# Fitting a nanobody to the helices and strands of TusB

How do you cover an oily patch of protein without stranding the polar groups around it? That is the problem at this site on the sulfurtransferase complex subunit TusB, from a Theionarchaea archaeon. Aromatic and aliphatic side chains lie close to charged ones, and a binder has to accommodate both.

The target sequence: MLYIVNKSPYSSHSLESCLKIAKEGDSVLLIEDGVLGVSHELVSKTQEKGISVYVLEADAHARGIQSPIPVVDYGGFVDLVAADGVVTWS

The starting nanobody: QVQLQESGGGLVQAGGSLRLSCAASGTLSDSYIMGWYRQAPGKEREFVAAIDRYGYISYADSVKGRFTISRDNAKNTVYLQMNSLKPEDTAVYYCAVLDLDDDDPRVDLYWGQGTQVTVSS

This is the structural model for those sequences.
């Protein structure tokens, strides 16, 4: 299952709520303001559960963020959506 | 339902140009990302170019400097201007639209039927 998080964990519970239901082998993609959370402890907790976490390049670049987690471009975004079911958290 | 209609494919000599269009119709809310993939005979589908609703663009390395993507949000249409075409660009080109609605937090991915581009030497 692919989960898309578009809100910052500093101003929203979206990532925290996603972590409660995501399972090993699932993926999370941070987009829009969600990319502000690349260094948040919830990301490390998500990865510890065996969940892959990605950041959309365009949104990180627009916000001046240097991501310590894997980055995908729009080709990668479409590929992730095509490979998995998708749930967006807002 | 959303339907994608590609046009502009065809046969062209190496060094030539083609312009592809993809018009999206149906119950599309906001096209978050519109883009192009291609598949040559015996090869996997590969990314070509994409543009988001804010105008951010990404290209595959193999087409940078030769292809230009653009979109017309009022018509829900994406364009691919292909210049300096090479025989290696021969493929079926597929339009892809990723729809995201701020009021409906789901993402839907739509594919077109494809348009053939053939570049002769």
């Amino acid at each position: 299952m692919l989960y898309i998080v578009n809100k910052s964990p500093y101003s929203s519970h979206s990532l925290e709520s996603c972590l409660k239901i995501a399972k090993e082998g699932d993926s999370v993609l941070l987009i829009e303001d969600g990319v502000l959370g690349v260094s948040h402890e919830l990301v490390s907790k998500t990865q510890e559960k065996g969940i892959s976490v990605y950041v959309l390049e365009a949104d990180a670049h627009a916000r001046g963020i240097q991501s310590p987690i894997p980055v995908v471009d729009y080709g990668g975004f479409v590929d992730l959506v095509a490979a998995d079911g998708v749930v967006t958290w807002s | 339902q959303v339907q994608l209609q590609e046009s502009g494919g065809g046969l062209v000599q190496a060094g030539g140009s083609l312009r592809l269009s993809c018009a999206a119709s149906g119950t599309l809310s906001d096209s978050y990302i519109m883009g192009w993939y291609r598949q040559a005979p015996g090869k996997e589908r590969e990314f070509v170019a994409a543009i988001d609703r804010y105008g951010y663009i990404s290209y595959a390395d193999s087409v940078k400097g030769r292809f230009t993507i653009s979109r017309d949000n009022a018509k829900n249409t994406v364009y691919l201007q292909m210049n300096s075409l090479k025989p290696e660009d021969t493929a079926v080109y597929y339009c892809a639209v990723l729809d995201l609605d701020d009021d409906d937090p789901r993402v839907d991915l739509y594919w077109g039927q494809g348009t053939q581009v053939t570049v002769s030497s």

Every structure and binding outcome here is computed, and nothing has been measured. Residues are numbered sequentially along each chain, without an antibody numbering scheme. A script chooses the substitutions, and each candidate is built on and compared with the current lead, the best design so far.

## CDR3 and the hydrophobic patch

What does V107Y do to a valine in CDR3, the binder's third variable loop, that nestles against target I4, V81 and V86? Predicted binding is reduced. The model cannot place this candidate reliably, so its contacts are unknown, but tyrosine may be too bulky for the space.

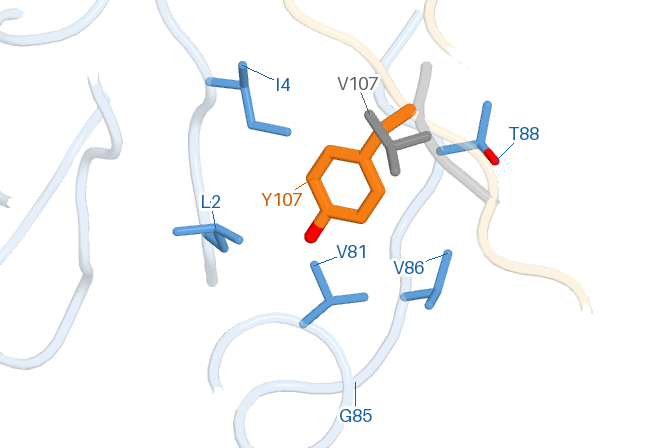
V107Y near target I4, V81 and V86, with the old side chain gray, the new one orange and target residues blue. In every panel, a dashed line is a polar contact in that particular model; the discussion ignores those that don't recur across predictions.

How about S58E+L109Y, replacing a CDR2 serine that grazes target D73 and Y74 and a CDR3 leucine lying across target V78, V81 and A82? The pair reduces predicted binding. No trustworthy arrangement of the complex emerges, and either the added charge or the larger ring could be responsible.

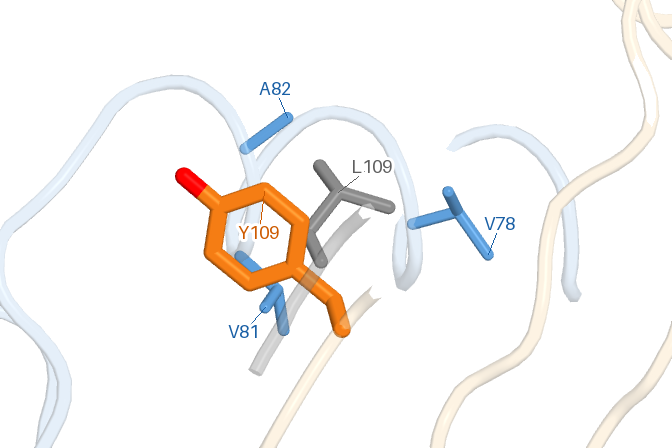
L109Y beside target V78, V81 and A82.

Does V107I, adding one carbon to the valine against target I4, V81 and V86, make a difference? Predicted binding is essentially unchanged, and the starting design remains the current lead. Isoleucine keeps target I4 but exchanges the two valines for F77, apparently an even trade.

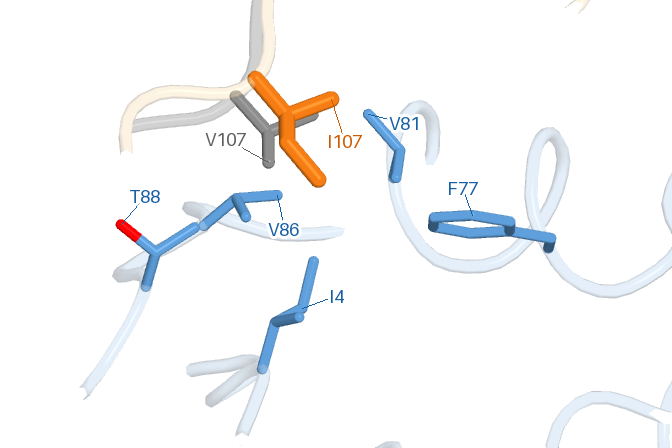
V107I among target I4, F77, V81 and V86.

## CDR3 at the target's last strand

What happens with P105K, where the CDR3 proline rests on target T88 and hydrogen-bonds to it through the backbone? Predicted binding is improved, making this the current lead. Lysine itself only brushes target T88 and S90. Elsewhere, binder Y56 and D102 gain hydrogen bonds to target E57 and N6, respectively, and binder L100 meets target F77. Binder Y32 lets go of target D59 and F77, and binder R53 loses its salt bridge to target E32. Removing proline's rigid ring may let the loop settle differently.

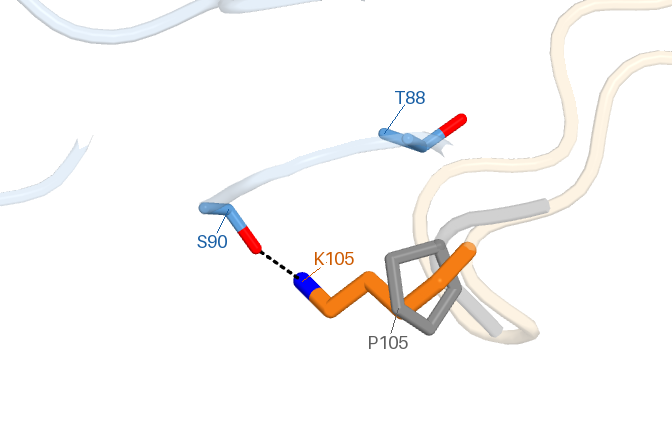
P105K next to target T88 and S90.

And K105T, which puts threonine where that lysine skims target T88 and S90? It reduces predicted binding, so lysine stays. Threonine makes the same faint contacts, but the nanobody shifts: its Y32 returns to target D59 and F77, while its Y56 and L100 lose their recent gains. This position seems to matter through how it seats the binder.

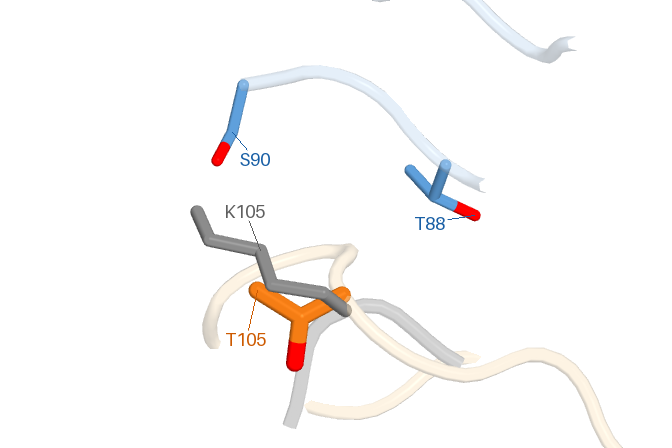
K105T next to target T88 and S90.

## The helix face around target F77 and V81

Does branching matter in L100I, at the CDR3 leucine touching target F77? Predicted binding stays about the same, and leucine is retained. Isoleucine reaches the same ring, suggesting that either shape supplies enough nonpolar surface.

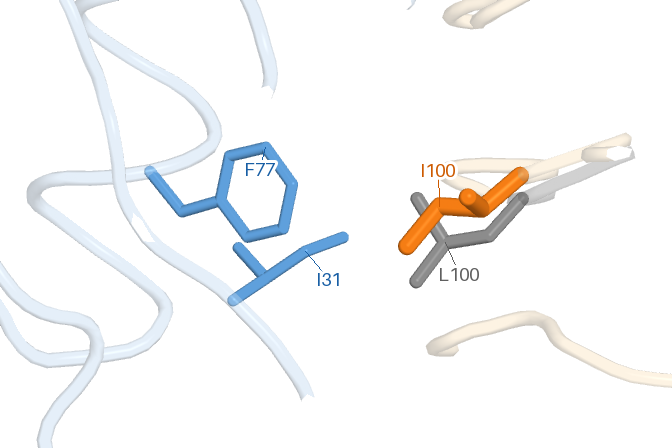
L100I with target I31 and F77.

What follows from L109V, which shortens the binder leucine spanning target V78, V81 and A82? The result is reduced predicted binding. Valine holds target V78 and V81 but misses A82, and among other shifts, binder L100 leaves target F77. Lost reach along the helix is a plausible cause.

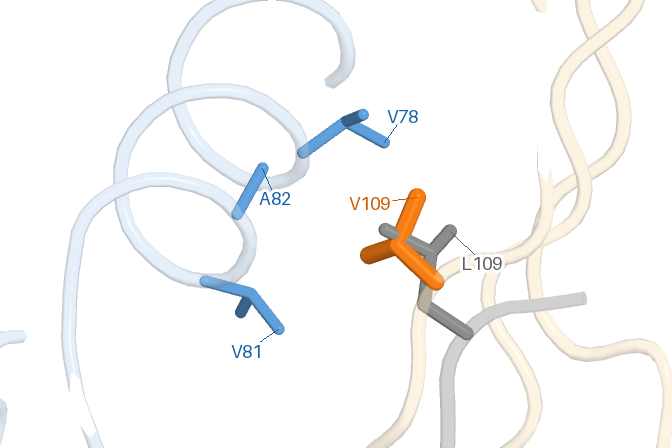
L109V against target V78, V81 and A82.

How does L98Y+V107I fare, changing the CDR3 leucine on target F77, V78 and V81 along with the valine on target I4, V81 and V86? Predicted binding is sharply reduced. There is no dependable model of the contacts. Since V107I alone is neutral in the starting design, suspicion falls on the tyrosine, though this pair cannot settle the matter.

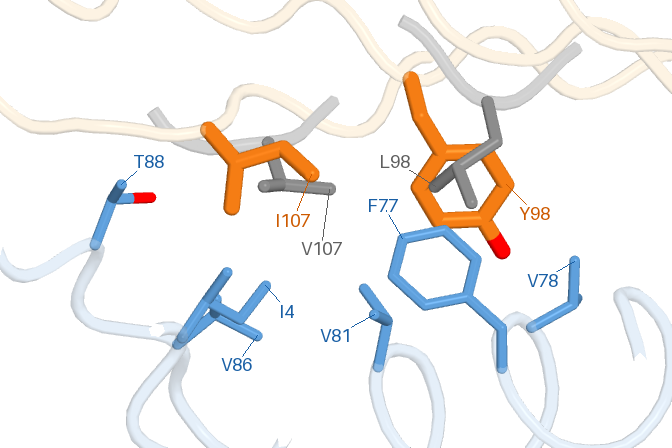
L98Y+V107I with target I4, F77, V78, V81 and V86.

## The pocket beside target I31

What comes of S31N+D102I, when the CDR1 serine has no lasting partner and the CDR3 aspartate hydrogen-bonds to target N6? Together they improve predicted binding, and both carry forward. Binder N31 just reaches target E32, while binder I102 fits against target N6, I31 and T88. Replacing a charge with hydrocarbon in partly nonpolar surroundings is a reasonable explanation, but neither substitution is tested alone.

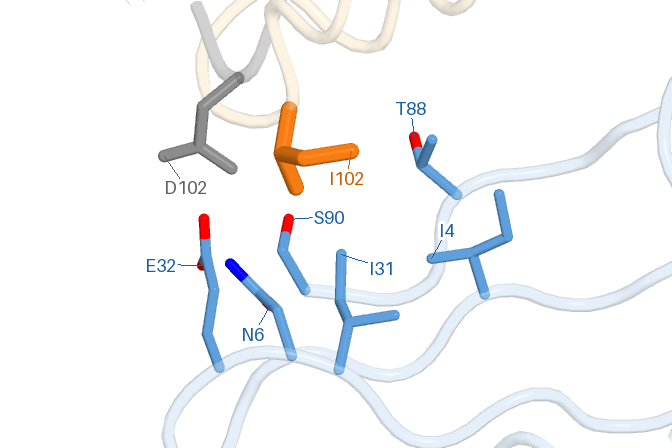
D102I amid target I4, N6, I31, E32 and T88.

What does L100Y make of the binder leucine's contact with target F77? Predicted binding is improved, and tyrosine joins the current lead. Its ring spans target I31 and F77, probably covering surface that neither leucine nor isoleucine reaches. Other contacts adjust too: binder I102 takes over target I4 from binder V107, and binder D103 gains a hydrogen bond to target N6.

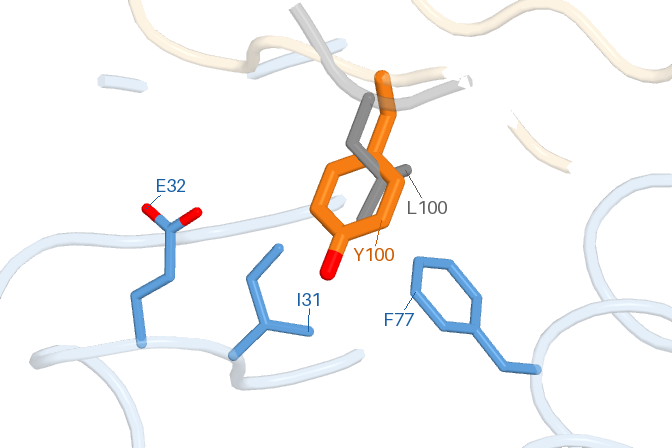
L100Y with target I31, E32 and F77.

## Polar contacts from CDR2 and CDR3

How does the site respond to S58K, now that this binder serine sits against target D73 and hydrogen-bonds to the backbone of target Y74? Predicted binding is greatly reduced. Lysine stays against target D73 and forms a salt bridge with target E57, but the backbone bond disappears, as does one between binder Y37 and target D79. The new charge pair apparently cannot repay the loss of a close polar fit.

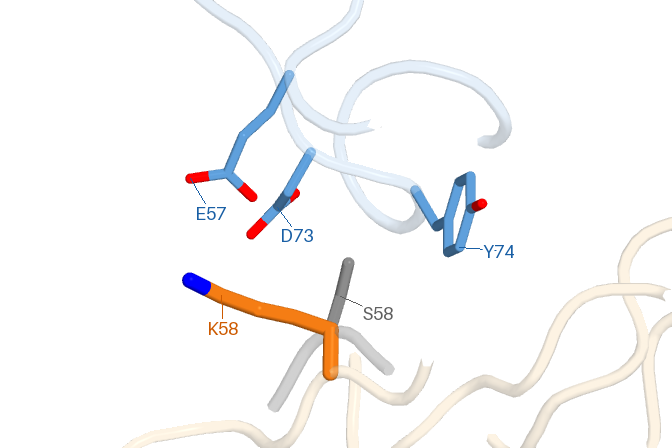
S58K near target E57, D73 and Y74.

What about D103H, at the CDR3 aspartate that hydrogen-bonds to target N6 and forms a salt bridge with target K7? This brings a large reduction in predicted binding. Histidine finds no stable partner, and binder I102 slips off target I4. The negative charge likely helps anchor this stretch of loop.

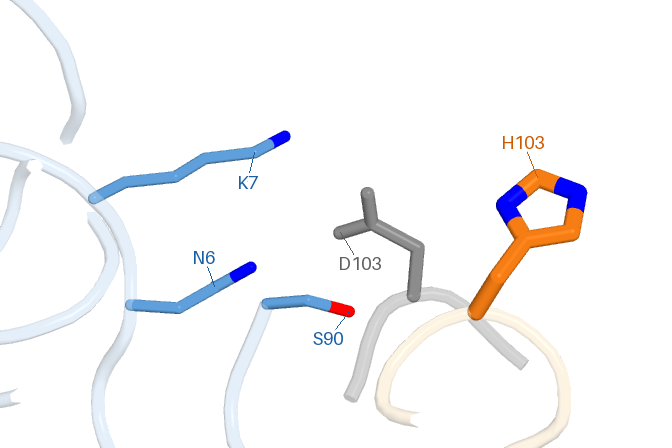
D103H near target N6, K7 and S90.

Where does D52W leave the design, given that this CDR2 aspartate lies against target Y74 and hydrogen-bonds to it? Predicted binding is strongly reduced. Tryptophan contacts target L56 and A58 instead, the binder residues around target Y74 rearrange, and binder Y37 loses its bond to target D79. The big ring seems to disrupt a specific polar fit.

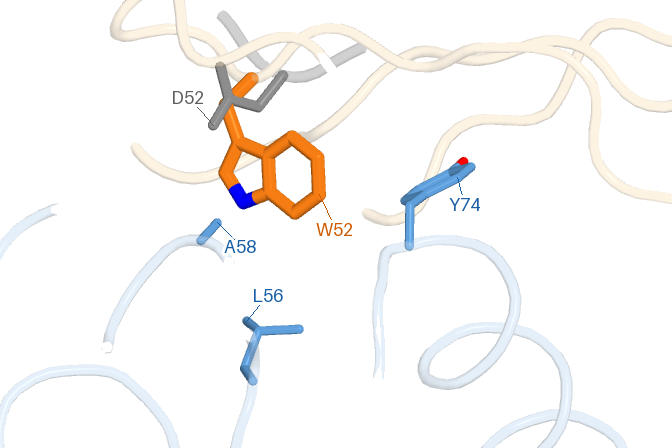
D52W with target L56, A58 and Y74.

## The ends of CDR3 along the helix

Is L109M, swapping the branched binder leucine on target V78, V81 and A82 for a flexible chain, an equal exchange? Predicted binding is reduced. Like valine, methionine keeps target V78 and V81 and loses A82. Since methionine is not short, leucine's shape probably matters as well as its reach.

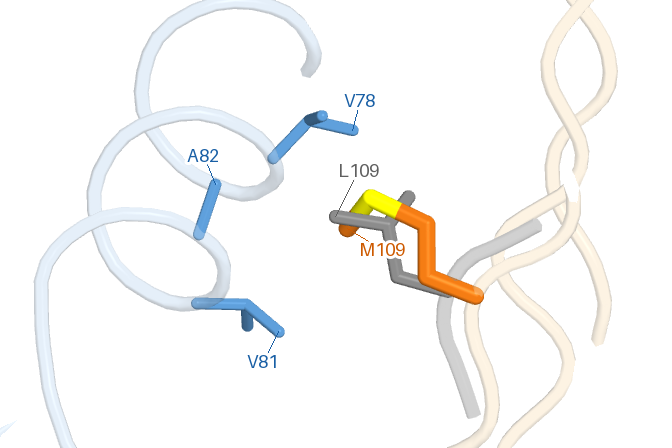
L109M against target V78, V81 and A82.

What results from D103G+L109V, which trims both the binder aspartate paired with target N6 and K7 and the leucine on target V78, V81 and A82? This candidate shows reduced predicted binding. Glycine makes no persistent contact, and valine again misses target A82. Both losses may contribute, although L109V is already unfavorable alone in an earlier lead.

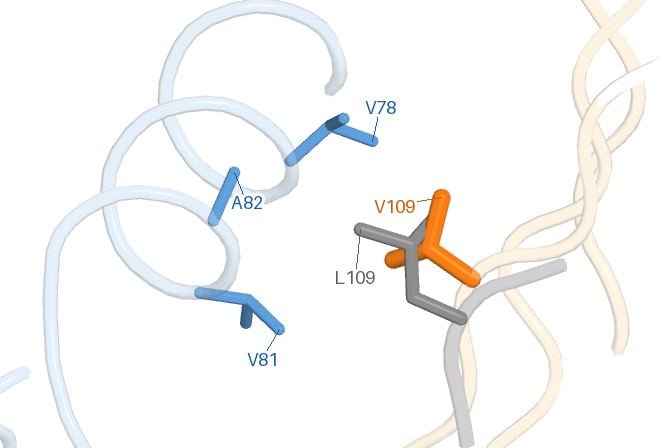
The L109V part of the pair, with target V78, V81 and A82.

What does L98Y do by itself, where the binder leucine meets target F77, V78 and V81? It reduces predicted binding by a wide margin. Tyrosine retains only target V78, and binder L109 loses target V81 and A82. The ring may wedge the surfaces apart, which would also fit the result for L98Y+V107I.

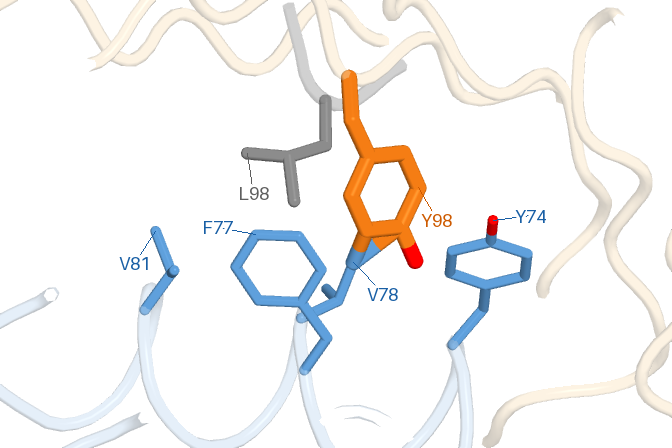
L98Y among target Y74, F77, V78 and V81.

## CDR1 at the rim

Does Y32N matter, when this CDR1 tyrosine no longer has a consistent contact with the target? Predicted binding is improved, and the candidate becomes the current lead. Asparagine has no regular partner either, though binder Y56 now leans on target E57 and binder S58 on target Y74. The effect looks indirect, and the contacts do not explain how it arises.

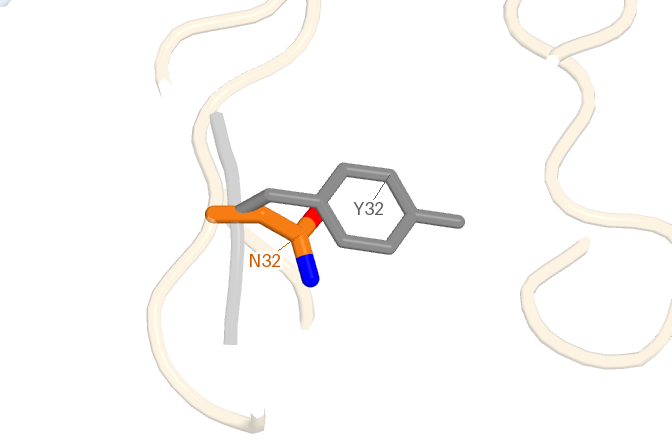
Y32N, with no target residue close enough to be drawn.

What is the effect of N31K, at the binder asparagine that lightly touches target E32? Predicted binding is about unchanged, so asparagine stays. Lysine forms a salt bridge with target E32, but competition from water and the cost of ordering a flexible chain may cancel the benefit.

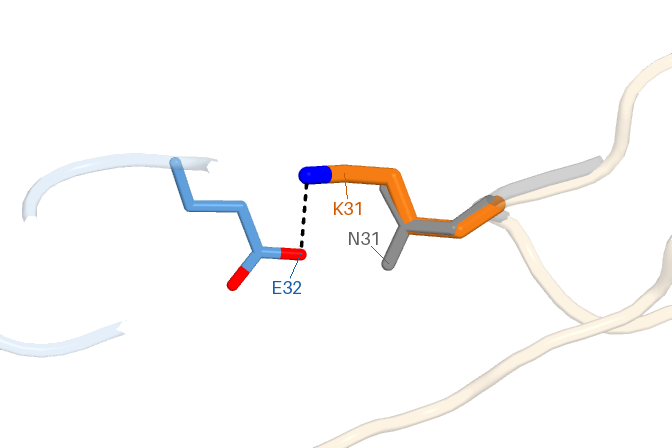
N31K beside target E32.

## The whole interface

The best design is the Y32N candidate, carrying S31N+Y32N+L100Y+D102I+P105K. Its predicted binding is greatly improved over the start, and its interface is modelled with confidence.

Its sequence: QVQLQESGGGLVQAGGSLRLSCAASGTLSDNNIMGWYRQAPGKEREFVAAIDRYGYISYADSVKGRFTISRDNAKNTVYLQMNSLKPEDTAVYYCAVLDYDIDDKRVDLYWGQGTQVTVSS

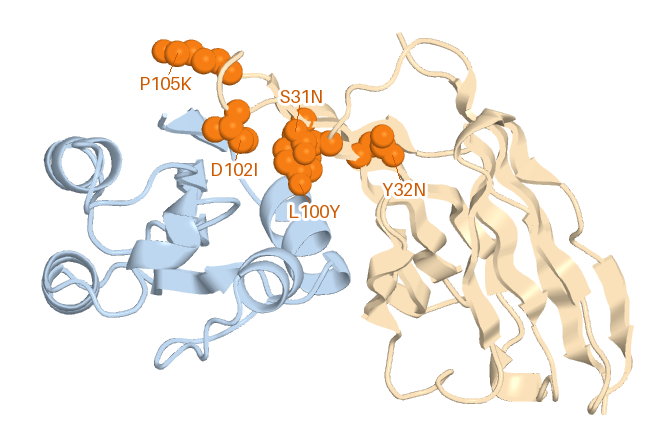
The final complex, with the target pale blue, the binder pale orange and side chains that differ from the start as orange spheres.

The predictions favor a closely fitted hydrophobic center. Binder positions 98 and 109 do best as leucines against the target helix carrying V78 and V81, supported by framework Y37 and W111. Binder 107 accepts valine or isoleucine. There is room for an aromatic ring at binder 100, across target I31 and F77, and isoleucine at binder 102 is favored, at least together with N31.

Around that center, they favor short polar side chains with specific partners: binder D52 and S58 for target Y74, and binder D103 for target N6 and K7. Lysine at binder 105 and asparagine at 32 help despite little direct contact.

The predictions argue against tyrosine at binder 98 or 107, replacing the leucine at 109, removing the aspartate at 103, and giving up the hydrogen bonds at 52 or 58 for larger side chains. A new salt bridge is not enough to improve predicted binding here, so judge each added contact alongside those it displaces.